Interviewer: A phenylalanine on a strand, beside a helical surface, marks this site on a bacterial RelE/StbE family addiction module toxin. The binder is a nanobody, numbered sequentially rather than by an antibody scheme.

The target is: MIWAVEFLPEAEDDFSRLDGSRQRLIAKAIEKARKNPLPSTEGGYGKPLGNHSVSALAELLKIKLKQQGLRIVYRLQRTDTRMLIIVIGVRTDGEVYKETQRRIDRHK

The starting nanobody is: DVQLVESGGGLVQPGGSLRLSCAASGFSIMVYVVGWFRQAPGKEREFIGAIDGLLNKIFYAISEKGRFTISRDNSKNTLYLQMNSLRPEDTAVYYCAKSLYGPSDDPSAYDYWGQGTLVTVSS

Modelled complex:
Amino acid sequence: MIWAVEFLPEAEDDFSRLDGSRQRLIAKAIEKARKNPLPSTEGGYGKPLGNHSVSALAELLKIKLKQQGLRIVYRLQRTDTRMLIIVIGVRTDGEVYKETQRRIDRHK
Amino acid sequence: DVQLVESGGGLVQPGGSLRLSCAASGFSIMVYVVGWFRQAPGKEREFIGAIDGLLNKIFYAISEKGRFTISRDNSKNTLYLQMNSLRPEDTAVYYCAKSLYGPSDDPSAYDYWGQGTLVTVSS
């Protein structure tokens, strides 16, 4: 089963600002994740973004490219079998979480 | 709003060439699949090819024999279809379309479509 992948405009910009080698790594990671983007507790590739219980942040997952220091944050939209890419970049978990919150709030 | 606008269609003689454009707005062609289809009178939409923007790869229909070339200009957010050695059977309305999925020859995998541009190949 292949999930639809959609990007926030800010995530499109994040991708465009990466160099070509990082773009290839991000593209490969997204293509792998879209085959099963469920949380790892449900057998998927996604890791929960944090232990925050605010409902607006429910179904927020991340993929770490640990060797490169890259992170991809997405929201899982189960009803539509869709991944919404929110943030891409070289950020710490804390920075990624804060930026994710800002972008989600901006698009409410 | 997602919008796709095809242009460059017209009347051309057999053996001629045309370059079609698909200007995208509301999304970046760098990260989505955008494909070309055509529909001749009385026929179903036919897949020509697609670019997978995220993977930066171009895919052509199995039946495609090298007369058509897909390219893009990311700075203009525009996809192109170069058509050479045109024949009367190439007469069709040409559409570009955006997908949230990988490249597919099935029109139902595409969720946004342009209005189309008419190409007529005739003496």

Designer: Every structure and binding change here is computed, with no measurement behind it. Each variant is compared with the template, the best design so far.

Interviewer: In the binder's CDR3, Leu100 lies against target Ala4 and Glu6, and its backbone hydrogen-bonds to Val5 and Arg34. What does aspartate in place of Leu100 do?

Designer: It brings a large predicted loss, with no reliable bound arrangement. A negative charge probably sits poorly beside target Glu6.

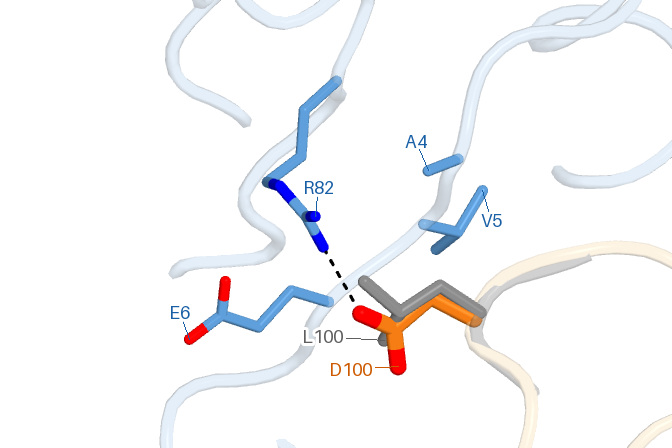
Aspartate (orange) in place of binder Leu100 (gray), with target Ala4, Val5, Glu6 and Arg82 in blue. Here and below, any dashes link polar atoms that lie close in one sampled model; the text follows the consensus of the predictions, so the two can differ.

Interviewer: And glutamate in place of Lys57, a CDR2 residue with no lasting target contact?

Designer: That is expected to enhance affinity, and it joins the template. Glutamate makes no lasting contact either, so contacts leave the gain unexplained.

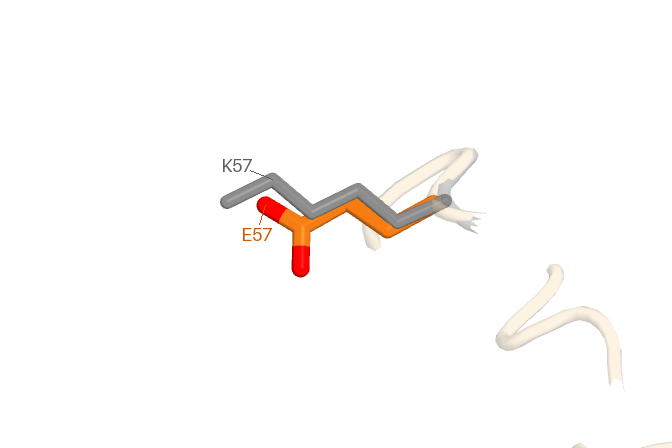
Glutamate in place of binder Lys57.

Interviewer: Val31 in CDR1 nestles among target Phe7, Glu12 and Phe15. What about histidine there?

Designer: Predicted binding is sharply reduced, and the nanobody's placement becomes uncertain. The larger, polar ring may not fit against those phenylalanines.

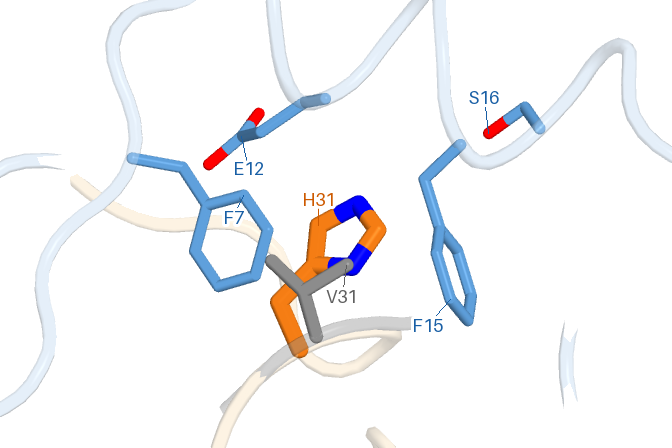
Histidine in place of binder Val31, with target Phe7, Glu12 and Phe15.

Interviewer: What about glutamine in place of Leu100, which touches target Ala4, Val5 and Arg34?

Designer: It is predicted to be harmful. The Ala4 contact and backbone bonds survive, so the difference may be that this strand prefers a nonpolar neighbor.

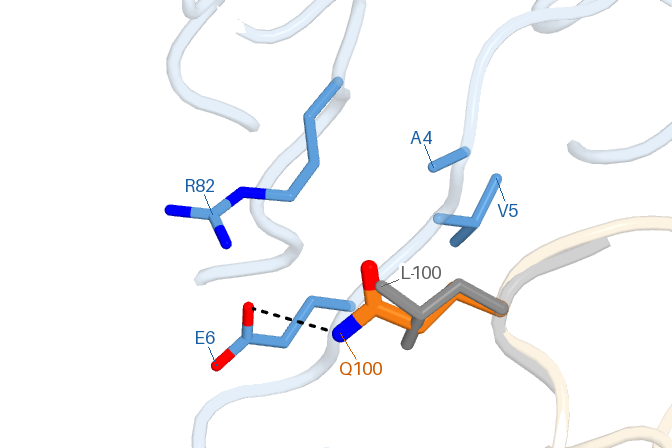
Glutamine in place of binder Leu100, with target Ala4, Val5 and Glu6.

Interviewer: Take lysine in place of both Phe27 and Val31, with tryptophan in place of Tyr101. Phe27 grazes target Glu12, Val31 meets the target's phenylalanines, and Tyr101 rests on target Trp3 and Ala4.

Designer: The predicted loss is large, and no dependable complex emerges. Burying a charge at position 31 is a plausible cause, though the mutations aren't separated.

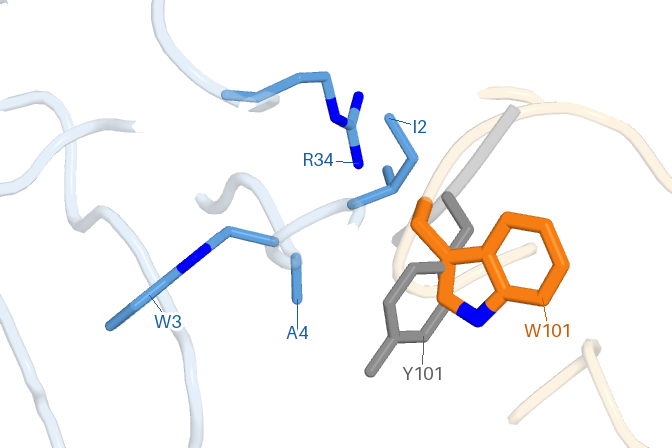
Tryptophan in place of binder Tyr101, overlaid on the template's pose, with target Trp3 and Ala4.

Interviewer: And just leucine in place of Tyr101, against target Trp3 and Ala4?

Designer: Predicted binding is essentially unchanged, so tyrosine stays. Leucine keeps only the Ala4 contact, suggesting that touching Trp3 adds little.

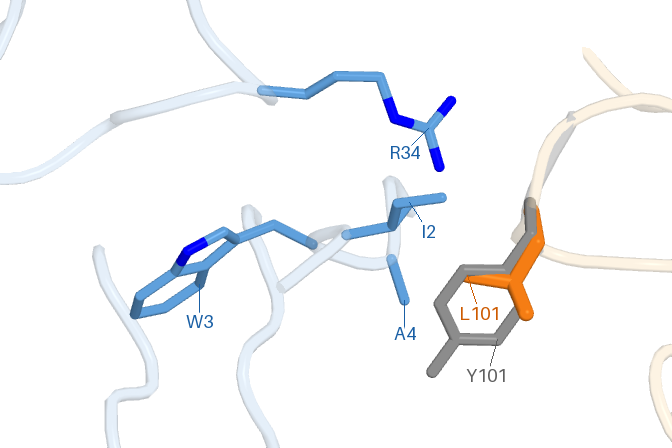
Leucine in place of binder Tyr101, with target Trp3 and Ala4.

Interviewer: Next door, glycine only brushes target Arg34. How does proline in place of Gly102 fare?

Designer: It gives a predicted gain and is carried forward. Proline sits against target Ile2 and Arg34, and binder Tyr101 now reaches Ile2 too. The ring probably adds nonpolar contact while stiffening the loop.

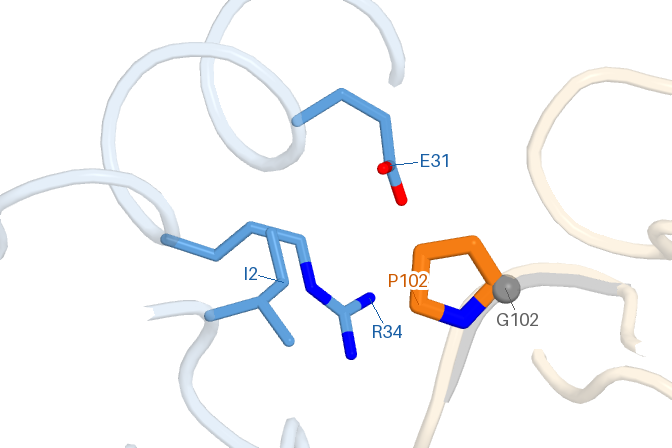
Proline in place of binder Gly102, with target Ile2, Glu31 and Arg34.

Interviewer: Leu54 in CDR2 contacts target Phe7, Phe15, Ala27 and Ile30. What happens with phenylalanine in its place?

Designer: That is expected to reduce affinity. The ring keeps those partners and adds target Ile26, while binder Asp52 no longer sits near target Glu31. Those changes don't explain a loss; perhaps the extra bulk strains the fit.

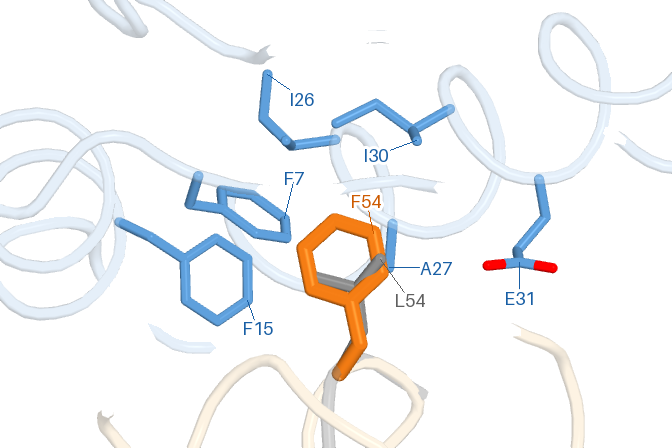
Phenylalanine in place of binder Leu54, with target Phe7, Phe15, Ile26, Ala27 and Ile30.

Interviewer: Binder Tyr32 leans on target Glu6 and Phe7, hydrogen-bonding to the latter's backbone. What about arginine there?

Designer: It is predicted to be harmless, but no better, so tyrosine remains. Arginine still lies against Phe7 and forms salt bridges with target Glu6 and Glu12, which may offset the lost hydrogen bond.

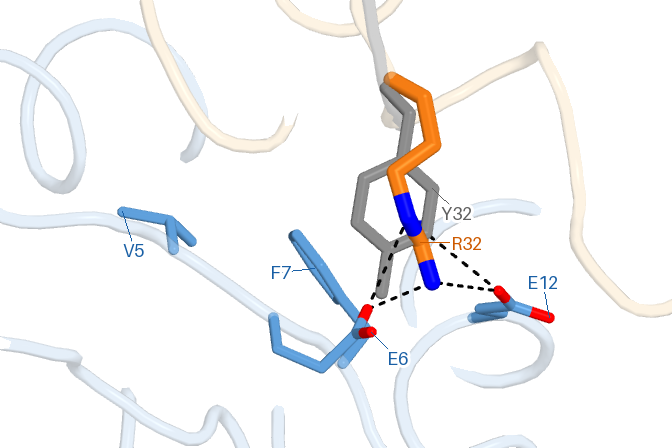
Arginine in place of binder Tyr32, with target Glu6, Phe7 and Glu12.

Interviewer: Consider valine in place of Phe27 and threonine in place of Ser28, both by target Glu12, plus aspartate in place of Leu100, on target Ala4.

Designer: Predicted binding is reduced. Valine loses touch with the target, while threonine hydrogen-bonds to Glu12. Aspartate keeps the backbone bonds but lies near target Glu6. Repulsion would fit its earlier result, though the other mutations may contribute.

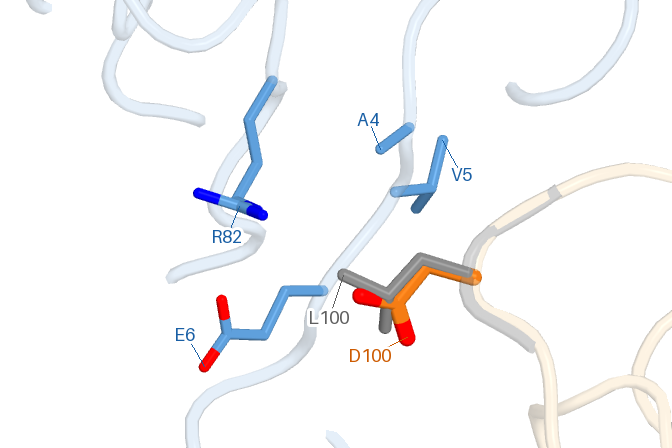
Aspartate in place of binder Leu100, with target Ala4, Val5 and Glu6.

Interviewer: What of tryptophan in place of Val31, amid target Phe7, Glu12 and Phe15?

Designer: A large predicted loss follows, without a trustworthy binding geometry. Tryptophan is largely hydrophobic, so size probably matters here as well as polarity.

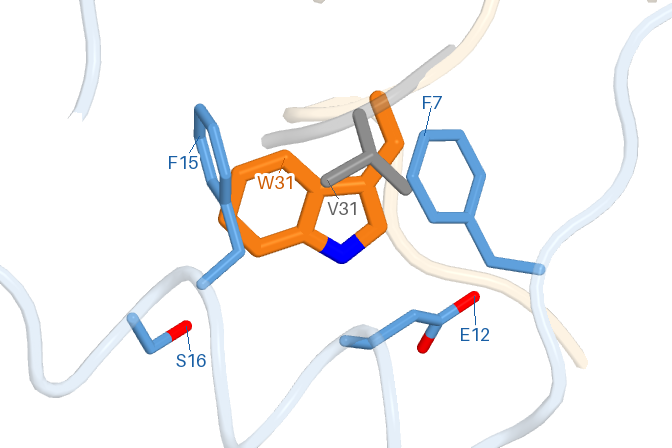
Tryptophan in place of binder Val31, with target Phe7, Glu12 and Phe15.

Interviewer: Suppose we have tryptophan in place of Met30, methionine in place of Val31 and glutamine in place of Tyr101. Met30 touches target Phe15 and Ser16, Val31 occupies its usual niche, and Tyr101 covers target Ile2 through Ala4.

Designer: Together they are predicted to be very harmful. Tryptophan has no stable contact, methionine keeps valine's partners, and glutamine trades packing for a hydrogen bond to Ile2's backbone. Binder Ser28 makes a similar trade at target Glu12. Lost packing may be responsible, but no single mutation can be blamed.

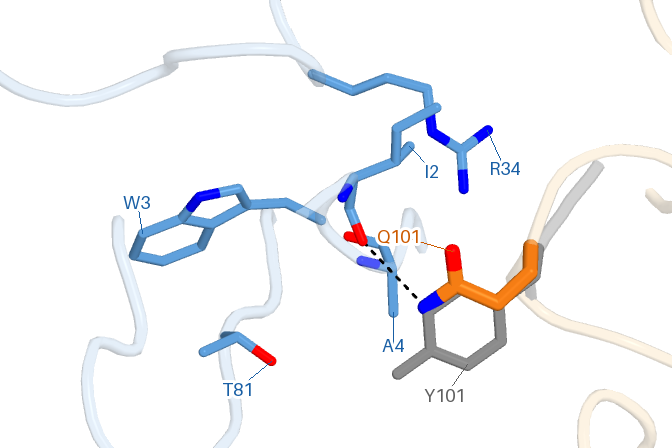
Glutamine in place of binder Tyr101, with target Ile2, Trp3 and Ala4.

Interviewer: And lysine in place of Tyr32, against target Glu6 and Phe7?

Designer: Affinity is expected to fall. Lysine forms a salt bridge with Glu6 but loses Phe7. Arginine keeps that contact and also reaches Glu12, so a positive charge alone seems insufficient.

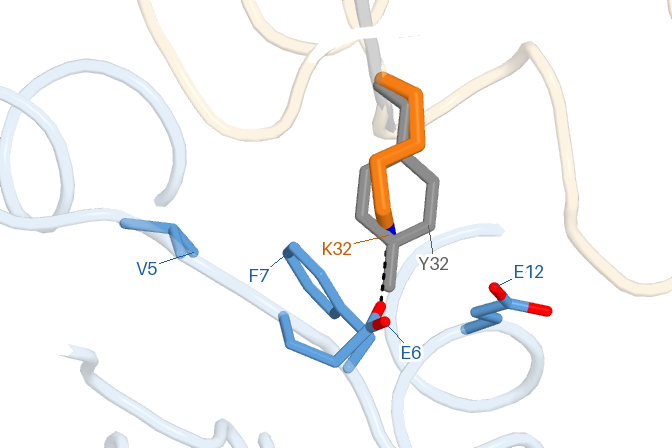
Lysine in place of binder Tyr32, with target Glu6, Phe7 and Glu12.

Interviewer: How about arginine in place of Met30, aspartate in place of Asn56 and glutamate in place of Tyr101? Met30 meets target Phe15 and Ser16, Asn56 has no regular partner, and Tyr101 spans target Ile2 through Ala4.

Designer: The combination is a predicted loss. Arginine keeps Phe15 and hydrogen-bonds to target Gln23, aspartate stays unengaged, and glutamate merely skims target Arg34. Losing tyrosine's packing may matter, but this variant doesn't isolate it.

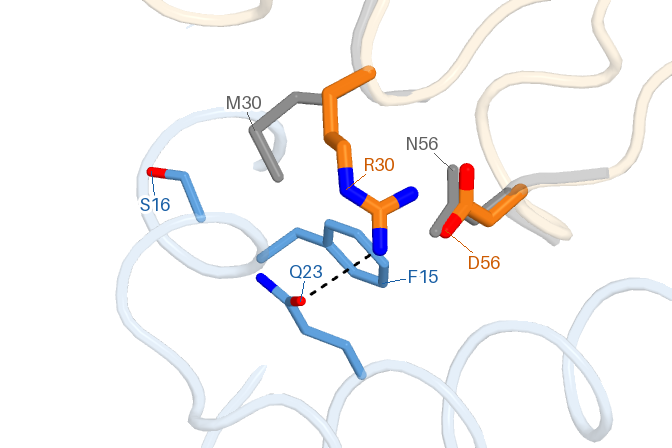
Arginine and aspartate in place of binder Met30 and Asn56, with target Phe15, Ser16 and Gln23.

Interviewer: What does glutamine in place of Met30 do, beside target Phe15 and Ser16?

Designer: Predicted binding is about the same, and methionine stays. Glutamine touches both residues, so a flexible chain of similar length apparently suffices.

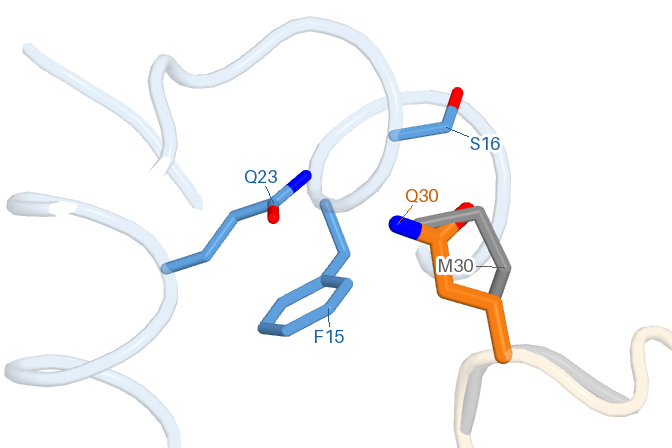
Glutamine in place of binder Met30, with target Phe15, Ser16 and Gln23.

Interviewer: Take threonine in place of Val33, histidine in place of Asp52 and leucine in place of Ala109. Asp52 sits near target Glu31, while the others have no persistent contact.

Designer: Predicted binding is improved, and this becomes the template. Histidine rests against Glu31 and hydrogen-bonds to it, while threonine and leucine remain unengaged. Relief of charge repulsion is a likely reason, although the credit belongs to the set.

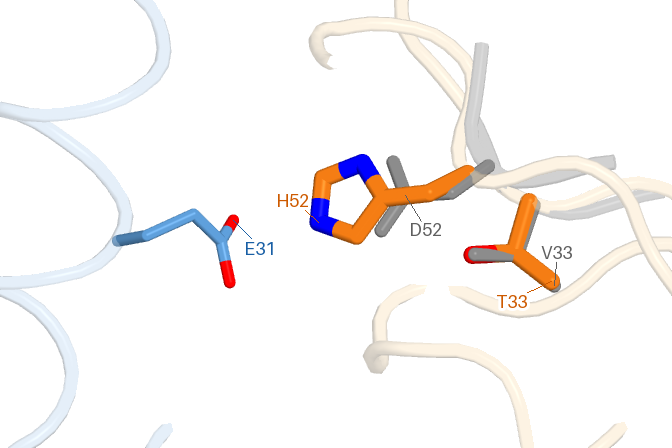
Histidine and threonine in place of binder Asp52 and Val33, with target Glu31.

Interviewer: Which design comes out best overall?

Designer: That one, carrying Thr33, His52, Glu57, Pro102 and Leu109: DVQLVESGGGLVQPGGSLRLSCAASGFSIMVYTVGWFRQAPGKEREFIGAIHGLLNEIFYAISEKGRFTISRDNSKNTLYLQMNSLRPEDTAVYYCAKSLYPPSDDPSLYDYWGQGTLVTVSS

Its predicted binding is far better than the starting nanobody's. The interface is modelled confidently, and binder Glu57 now forms a salt bridge with target Arg24.

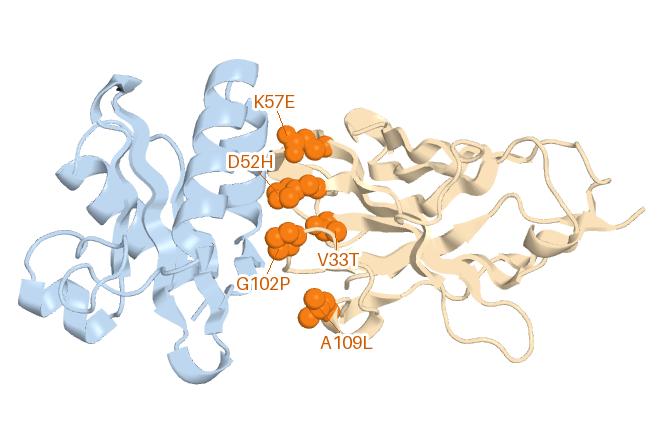
The final complex, with the target pale blue, the binder pale orange and side chains that differ from the start as orange spheres.

Interviewer: What does this target want from a binder?

Designer: The predictions favor compact nonpolar side chains, Val31 and Leu54, against target Phe7 and Phe15. Along the target's first strand they favor binder Leu100 with its backbone bonds, tyrosine or leucine at 101, and proline at 102. Position 32 suits tyrosine or arginine, both reaching target Phe7, while 30 accepts methionine or glutamine. In CDR2 they favor glutamate at 57 and, more tentatively, a hydrogen-bonding partner for target Glu31. They argue against bulk at 31 or 54, lysine at 32, and polar or acidic side chains at 100.